# Shaping a minibinder for dihydropteroate synthase

The starting design is a 79-residue minibinder that lays one strand and two helices against bacterial dihydropteroate synthase, an enzyme of folate synthesis.

Target sequence: YSPVILDSDEADGASNLIMIGERTNANGSKKFREAMLDADWDTCVSMAKEQVKEGSHVIDVCVDYVGRDGAADMDEIAQRFATQSSVPLVLDSTEPEVLEAGLRWLGGRALLNSANLEDGEEEGSRGDRVFRLAKEYGAAVI

Starting design: GGALIILGGSSPEERMEILREQAEAFLRYRRRNPGDRNSPKYRRMVRQMRRVFIYALRNAQSEEERREILALMREVFGV

Modelled complex:
């Protein structure tokens, strides 16, 4: 519930290496994508926890997938992860509503991988929305 | 600060397979719903597909991967 875990990467110093598990990404892992599309949330969370056992300090979770309700999918994963591990999650999405779904469960334990610099000229400022969400929930932005 | 290390990262082949599956899901929706081009669902899917392509291009690790992504973008968004 605090981003302090990122700064305490087993050695005493934020300048050290931070190990991020990224196999829990629907756009980067066939296994994760298949589990997510099959609503096999237990496998999604098991993949996250396996990365913790392998030494990850932070787990990146991306559920963005065309045609899906990413907020609903993130809600399923975050609610389960919140009670099964204390490792922080990077909520990795281009959609603020997906980030908010994860924040509702994780609060300050989440880091927001806010989107993006591409096409940042979209009005209604997605970056502004992401910063407001981070402030509301006490989460860090990457 | 601090350096980020990715554990178990994805291969270019795996990323492209997944990107193609999303492109096919999008095209399948368009074929099955030929009259839907203005609904909130359709507009969201277009936004999602655009962003997935932009993200893929940003993260491409080779010119071959970039070229494949661009070819798929042309197929999906038309010329």
């Amino acid at each position: 519930y605090s981003p302090v875990i990122l700064d305490s990467d087993e050695a005493d110093g934020a300048s050290n290496l931070i190990m991020i598990g990224e196999r829990t990404n629907a756009n980067g892992s066939k296994k994760f994508r298949e589990a997510m599309l099959d609503a096999d949330w237990d496998t999604c969370v098991s993949m996250a926890k396996e990365q913790v056992k392998e030494g990850s300090h932070v787990i990146d979770v991306c559920v963005d997938y065309v045609g899906r309700d990413g907020a609903a999918d993130m809600d399923e994963i975050a609610q389960r992860f919140a009670t099964q591990s204390s490792v922080p999650l990077v909520l990795d999405s281009t959609e603020p509503e997906v980030l908010e779904a994860g924040l509702r469960w994780l609060g300050g334990r989440a880091l927001l991988n806010s989107a993006n610099l591409e096409d940042g000229e979209e009005e209604g400022s997605r970056g502004d929305r992401v910063f407001r969400l981070a402030k509301e929930y006490g989460a860090a932005v990457i | 600060g601090g350096a980020l290390i990715i554990l178990g990262g994805s291969s270019p082949e795996e990323r492209m397979e997944i990107l193609r599956e999303q492109a096919e899901a999008f095209l399948r929706y368009r074929r099955r719903n030929p009259g839907d081009r203005n609904s909130p669902k359709y507009r969201r899917m277009v936004r999602q597909m655009r962003r997935v392509f932009i993200y893929a291009l940003r993260n491409a690790q080779s010119e071959e991967e970039r070229r494949e992504i661009l070819a798929l973008m042309r197929e999906v968004f038309g010329v």

The binder's strand pairs with the target strand at I18 and I20. Its first helix lies along target N27 to K30 and R33, and both helices meet the target loop around V66.

Nothing here is measured: all structures and effects on binding are computed predictions. Each design is made from, and compared with, the best so far, called the template. Residues belong to the binder unless marked as the target's.

## 1. A to I at position 25

A25, in the first helix, has no steady target contact. Is the isoleucine design a tighter or a looser binder?

Result: Tighter, in the prediction, and it becomes the template. I25 rests against target V66, while F26 and M45 lose their packing there. The larger hydrophobic side chain probably spans a gap that alanine cannot.

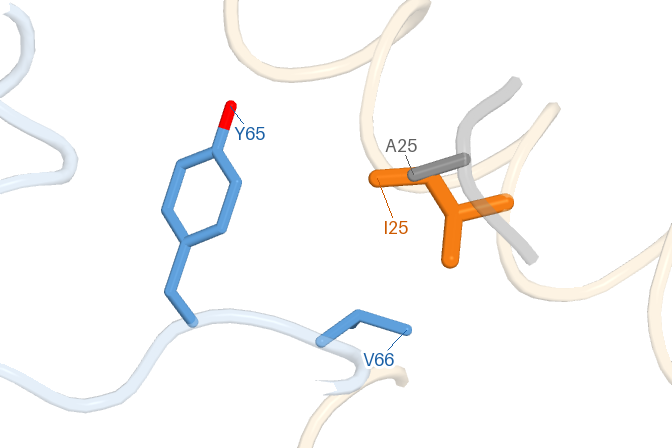
A to I at position 25 beside target Y65 and V66, with the old side chain gray, the new one orange and target residues blue. Here and below, any dashes link polar atoms that lie close in one sampled model; the text counts only contacts that most of the models share.

## 2. V to Y at position 52

V52, in the second helix, grazes target N27. Does tyrosine reduce affinity?

Result: Yes, predicted affinity falls sharply, and V52 stays. Y52 contacts target D64, Y65 and V66 and hydrogen-bonds to the target Y65 backbone, but Y55 loses target N27 and R50 loses target E118. The bulky ring may push its helix out of place.

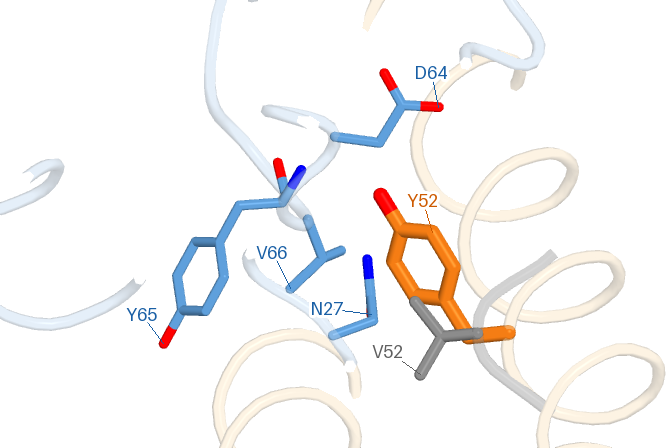
V to Y at position 52, with target N27 and D64 to V66.

## 3. G to D at position 9

G9, in a loop, only brushes target R23 and G28. Is aspartate worth trying?

Result: Probably, yes. A gain in binding is predicted, and D9 is kept. It lies against target R23 and S29, hydrogen-bonds to the latter and makes a backbone bond with target G28, which plausibly anchors the loop. The strand pairing also shifts, with G2 and L4 now bonding to target I18.

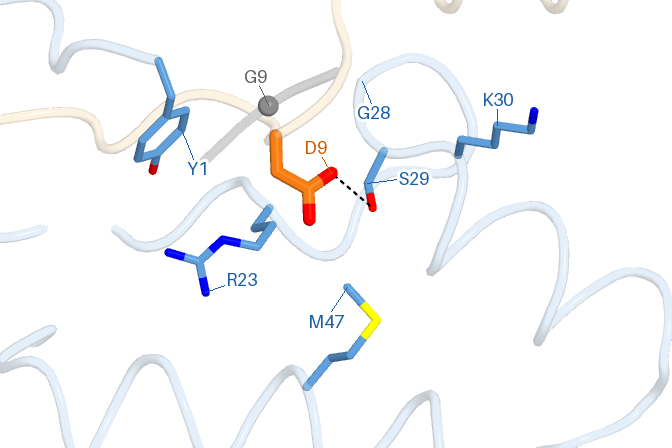
G to D at position 9, with target R23 and G28 to K30.

## 4. E to R at position 21, Q to F at 22, F to R at 26

In the first helix, E21 forms a salt bridge with target R33 and a hydrogen bond with target Y65. Q22 hydrogen-bonds to target N27 and the backbone of target V66, which F26 skims. Is binding better after these replacements, or not?

Result: Not better; it is predicted to be far worse, and the template stands. No reliable bound arrangement emerges. Lost hydrogen bonds or repulsion from target R33 could contribute, but this design cannot separate the causes.

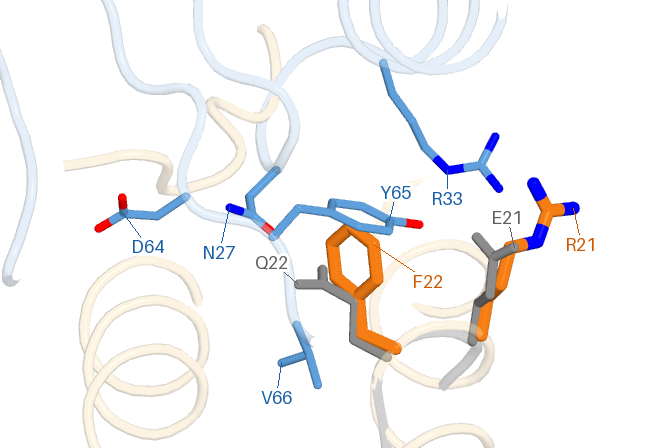
Q to F at position 22 and E to R at 21, laid onto the template's pose, with target N27, R33, Y65 and V66.

## 5. I to D at position 25

I25 leans on target V66. Is binding stronger or weaker with aspartate?

Result: Much weaker, as modelled, so I25 stays. D25 hydrogen-bonds to target Y65 but gives up the V66 contact, and the strand slips back toward its original pairing. A charged group seems poorly suited to this hydrophobic spot.

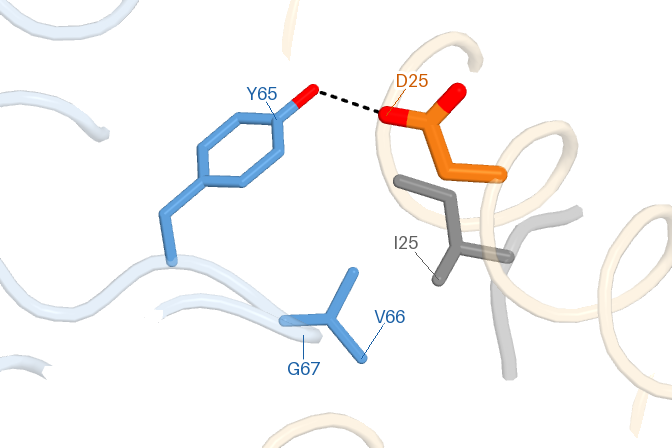
I to D at position 25, with target Y65 to G67.

## 6. E to D at position 21

E21 bonds with target R33 and Y65. Does the shorter acid improve binding?

Result: No, predicted binding is on a par, and E21 stays. D21 preserves both the salt bridge and the hydrogen bond, suggesting that either length can reach.

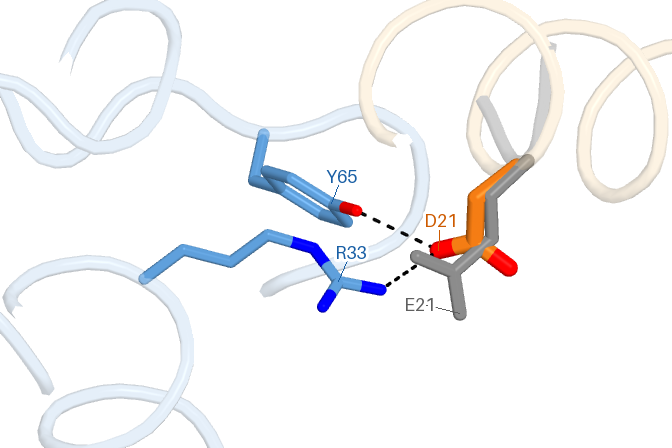
E to D at position 21, with target R33 and Y65.

## 7. A to V at position 3

A3, in the strand, shares a backbone hydrogen bond with target L6 and touches target I20. Does valine make a tighter or a looser binder?

Result: Neither; computed affinity about matches the template, which stands. V3 retains these contacts and adds packing against target L6, apparently to little benefit.

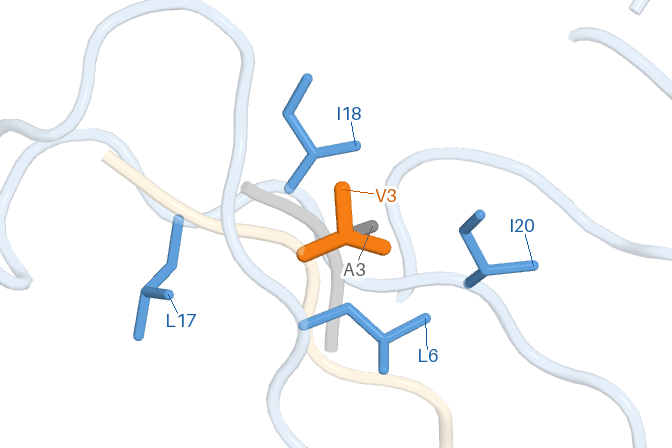
A to V at position 3, with target L6, L17, I18 and I20.

## 8. L to P at position 7

L7, just past the strand, sits against target V4. Does proline reduce affinity?

Result: No, it raises predicted affinity and joins the template. P7 only skims target E22 and R23, so its own contacts hardly explain the gain. Proline may stiffen the loop and position its neighbours: I5 now meets target I20, and D9 forms a salt bridge with target R23.

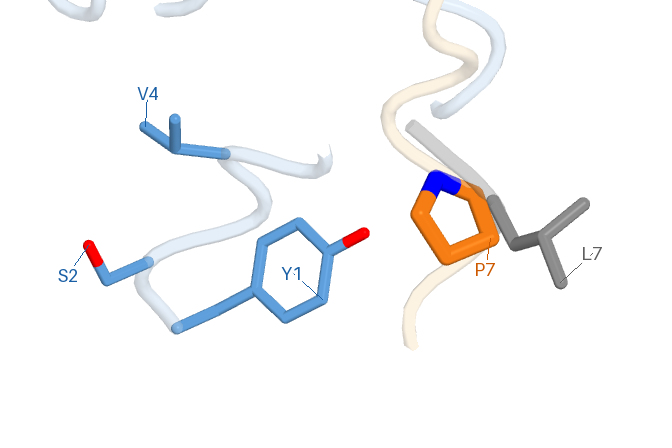
L to P at position 7, with target Y1, S2 and V4.

## 9. I to R at position 5

I5, in the strand, lies against target I20 and E22. Is arginine worthwhile?

Result: Probably, yes. Binding is predicted to rise, and R5 is kept. It forms a salt bridge with target E22 while still lying against it, although D9 loses its bridge to target R23. A long, positive side chain likely suits this acidic neighbour better.

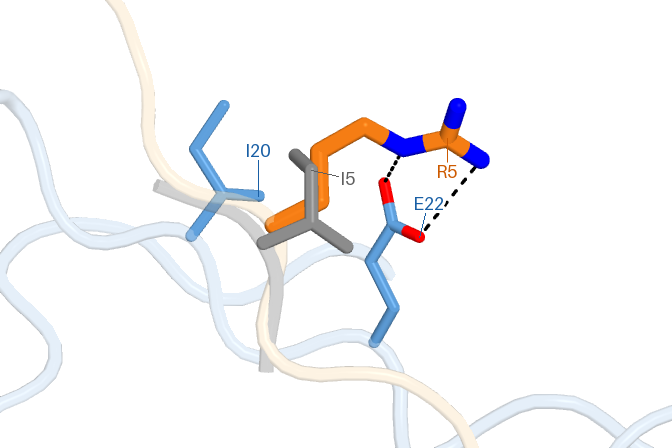
I to R at position 5, with target I20 and E22.

## 10. Q to K at position 48

Q48, in the second helix, contacts target V66 and hydrogen-bonds to the target backbone at G67 and R68. Is binding better with lysine, or not?

Result: Not better; it is predicted to be about unchanged, and Q48 stays. K48 still holds target V66 and R68, so the bond to target G67 seems dispensable.

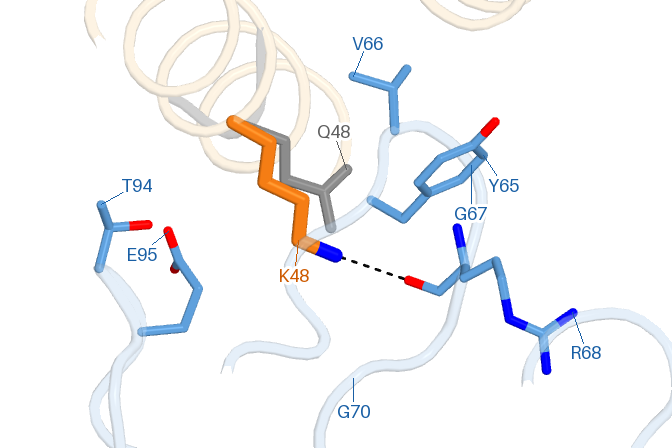
Q to K at position 48, with target Y65 to R68.

## 11. I to N at position 18

I18, in the first helix, rests on target K30 and R33. Which word fits binding with asparagine: stronger or weaker?

Result: Neither; it is modelled as about equal, and the template stands. N18 hydrogen-bonds to target N27 and R33, while E21 loses its salt bridge to that arginine. The gains and losses may cancel.

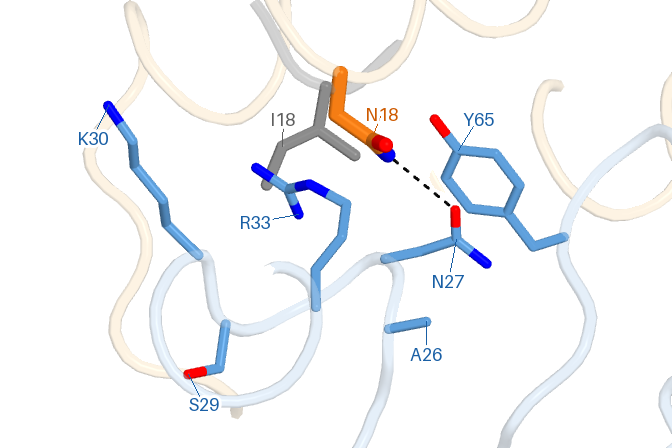
I to N at position 18, with target N27, K30 and R33.

## 12. Q to W at position 22

Q22 nestles against target Y65 and V66, hydrogen-bonding to target N27 and the V66 backbone. Does tryptophan improve binding?

Result: No, predicted binding declines steeply, and Q22 stays. The binder can no longer be placed with confidence. As with phenylalanine in design 4, a large ring probably cannot reproduce glutamine's fit and hydrogen bonds.

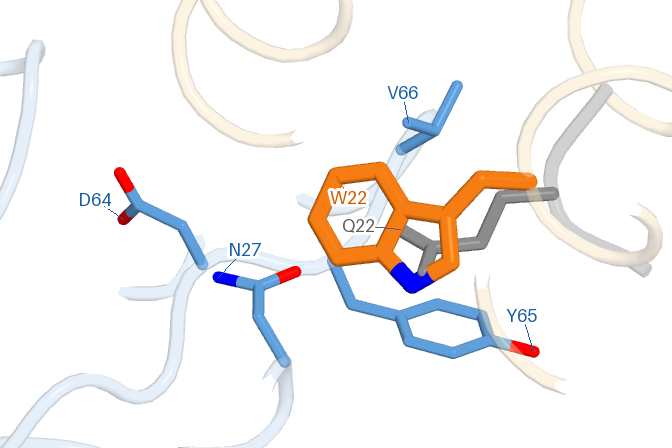
Q to W at position 22, with target N27 and D64 to V66.

## 13. G to P at position 2, I to N at 18, V to A at 52

G2 makes a backbone bond with target I18. The binder's I18 touches target K30 and R33, and V52 touches target N27. Is the combined design tighter or looser?

Result: Tighter, by prediction, and all three replacements are kept. P2 retains the backbone bond and adds contact with target L17, N18 hydrogen-bonds to target N27 and R33, and A52 merely grazes target N27. Since N18 alone changes little, the gain may come from P2, A52 or the combination.

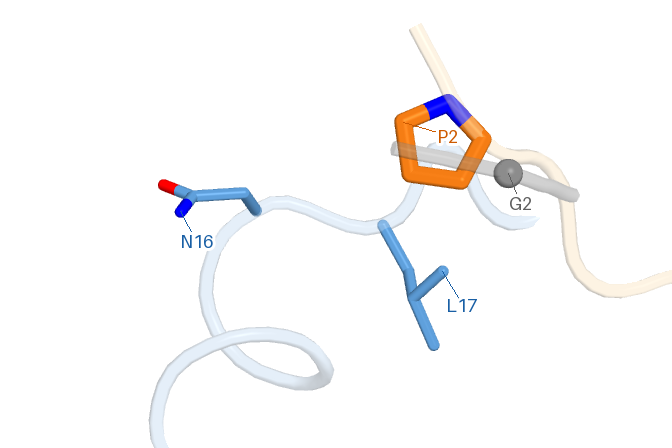
G to P at position 2, with target N16 and L17.

## 14. Q to V at position 48

Q48 now hydrogen-bonds to the target backbone at Y65, G67 and R68. Does valine reduce affinity?

Result: No, predicted affinity stays about level, and Q48 remains. V48 loses those bonds but fits against target D64, Y65 and V66, which may compensate.

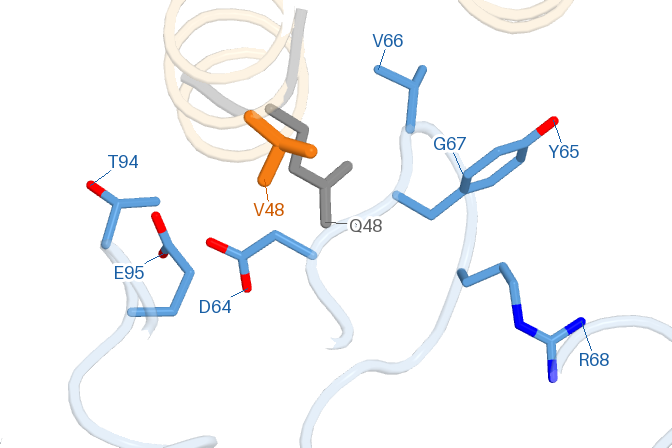
Q to V at position 48, with target D64 to R68.

## 15. L to G at position 4, D to E at 9, S to F at 10

L4 lies on target L17 and M19 and pairs with the target strand. D9 and S10 hydrogen-bond along target G28 to K30. Are these replacements worth making?

Result: Probably not; binding is predicted to fall, and the template stands. The binder shifts: G4 has no steady contact, E9 only brushes target R23 and K30, and F10 lies across target G28 to K30 and R33. A floppier strand or lost loop bonds could be responsible, but no replacement is isolated.

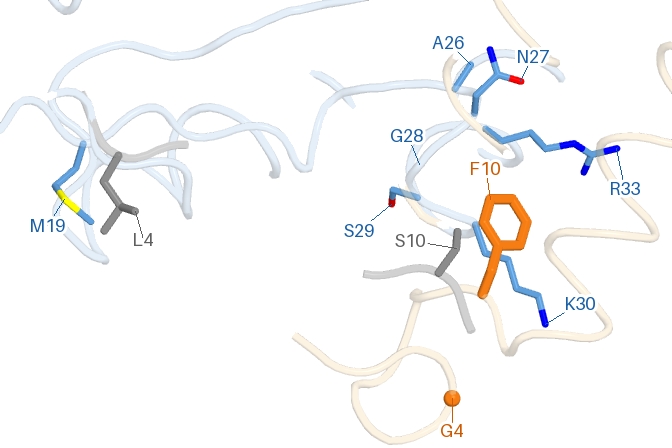
S to F at position 10 and L to G at 4, with target M19, G28 to K30 and R33.

## 16. L to V at position 4

L4 touches target L17 and M19, with backbone bonds to target I18 and I20. Is binding better with valine, or not?

Result: Not better; little change is predicted, and L4 stays. V4 makes the same contacts, consistent with valine's liking for strands.

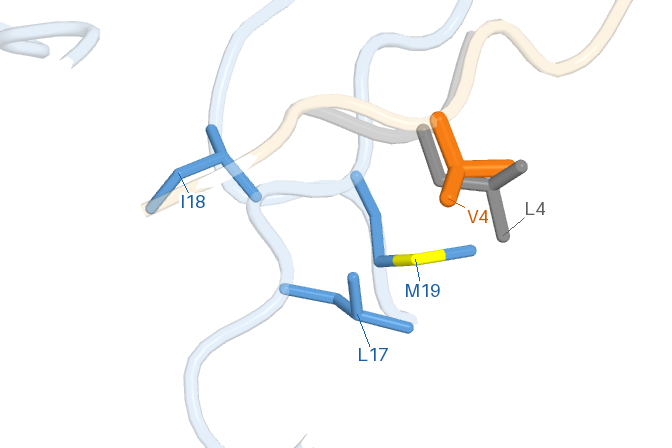
L to V at position 4, with target L17 to M19.

## 17. L to S at position 4, E to M at 21, Q to K at 48

L4 pairs with the target strand, E21 now only grazes target Y65, and Q48 grips target Y65 to R68. Is binding stronger or weaker with all three replaced?

Result: Neither; it is computed to be about equal, and the template stands. S4 preserves the strand contacts, M21 skims target L37 and Y65, and K48 holds target Y65, V66 and R68. Backbone pairing may matter more than side-chain size at position 4.

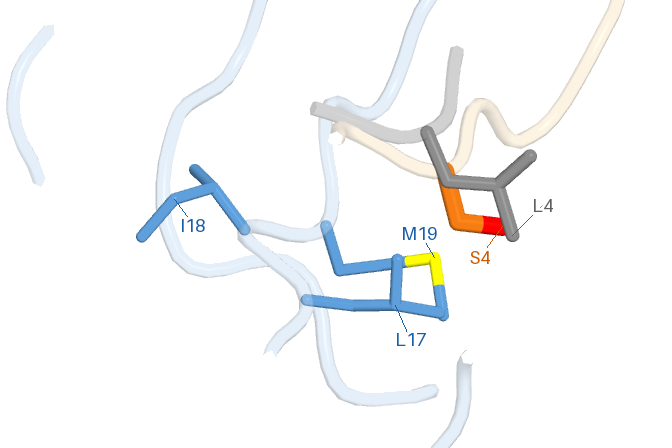
L to S at position 4, with target L17 to M19.

## What does this target want from a binder?

The best overall is design 13, predicted to bind far better than the start, with a confidently modelled interface. It carries the replacements P2, R5, P7, D9, N18, I25 and A52.

Final design: GPALRIPGDSSPEERMENLREQAEIFLRYRRRNPGDRNSPKYRRMVRQMRRAFIYALRNAQSEEERREILALMREVFGV

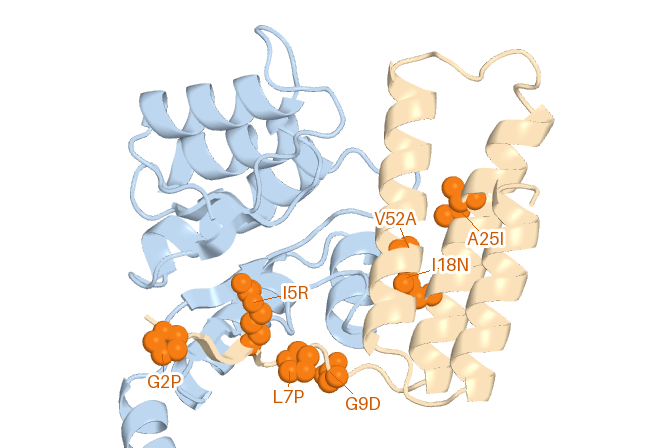
The final complex, with the target pale blue, the binder pale orange and side chains that differ from the start as orange spheres.

The predictions favor a strand paired with target I18 to E22, with arginine at position 5 facing target E22. In the following loop they favor proline at 7 and aspartate at 9, bonded to target G28 and S29. Around target V66 they favor glutamine at 22 and a hydrophobic side chain such as isoleucine at 25. P2, N18 and A52 are supported only as a group. Arginines at 44, 47, 50 and 51 meet target acids, though none is tested.

Positions 3, 4, 21 and 48 tolerate some variety. The predictions argue against large aromatic rings at 22 or 52, an acid at 25, and disturbing the strand and its loop together.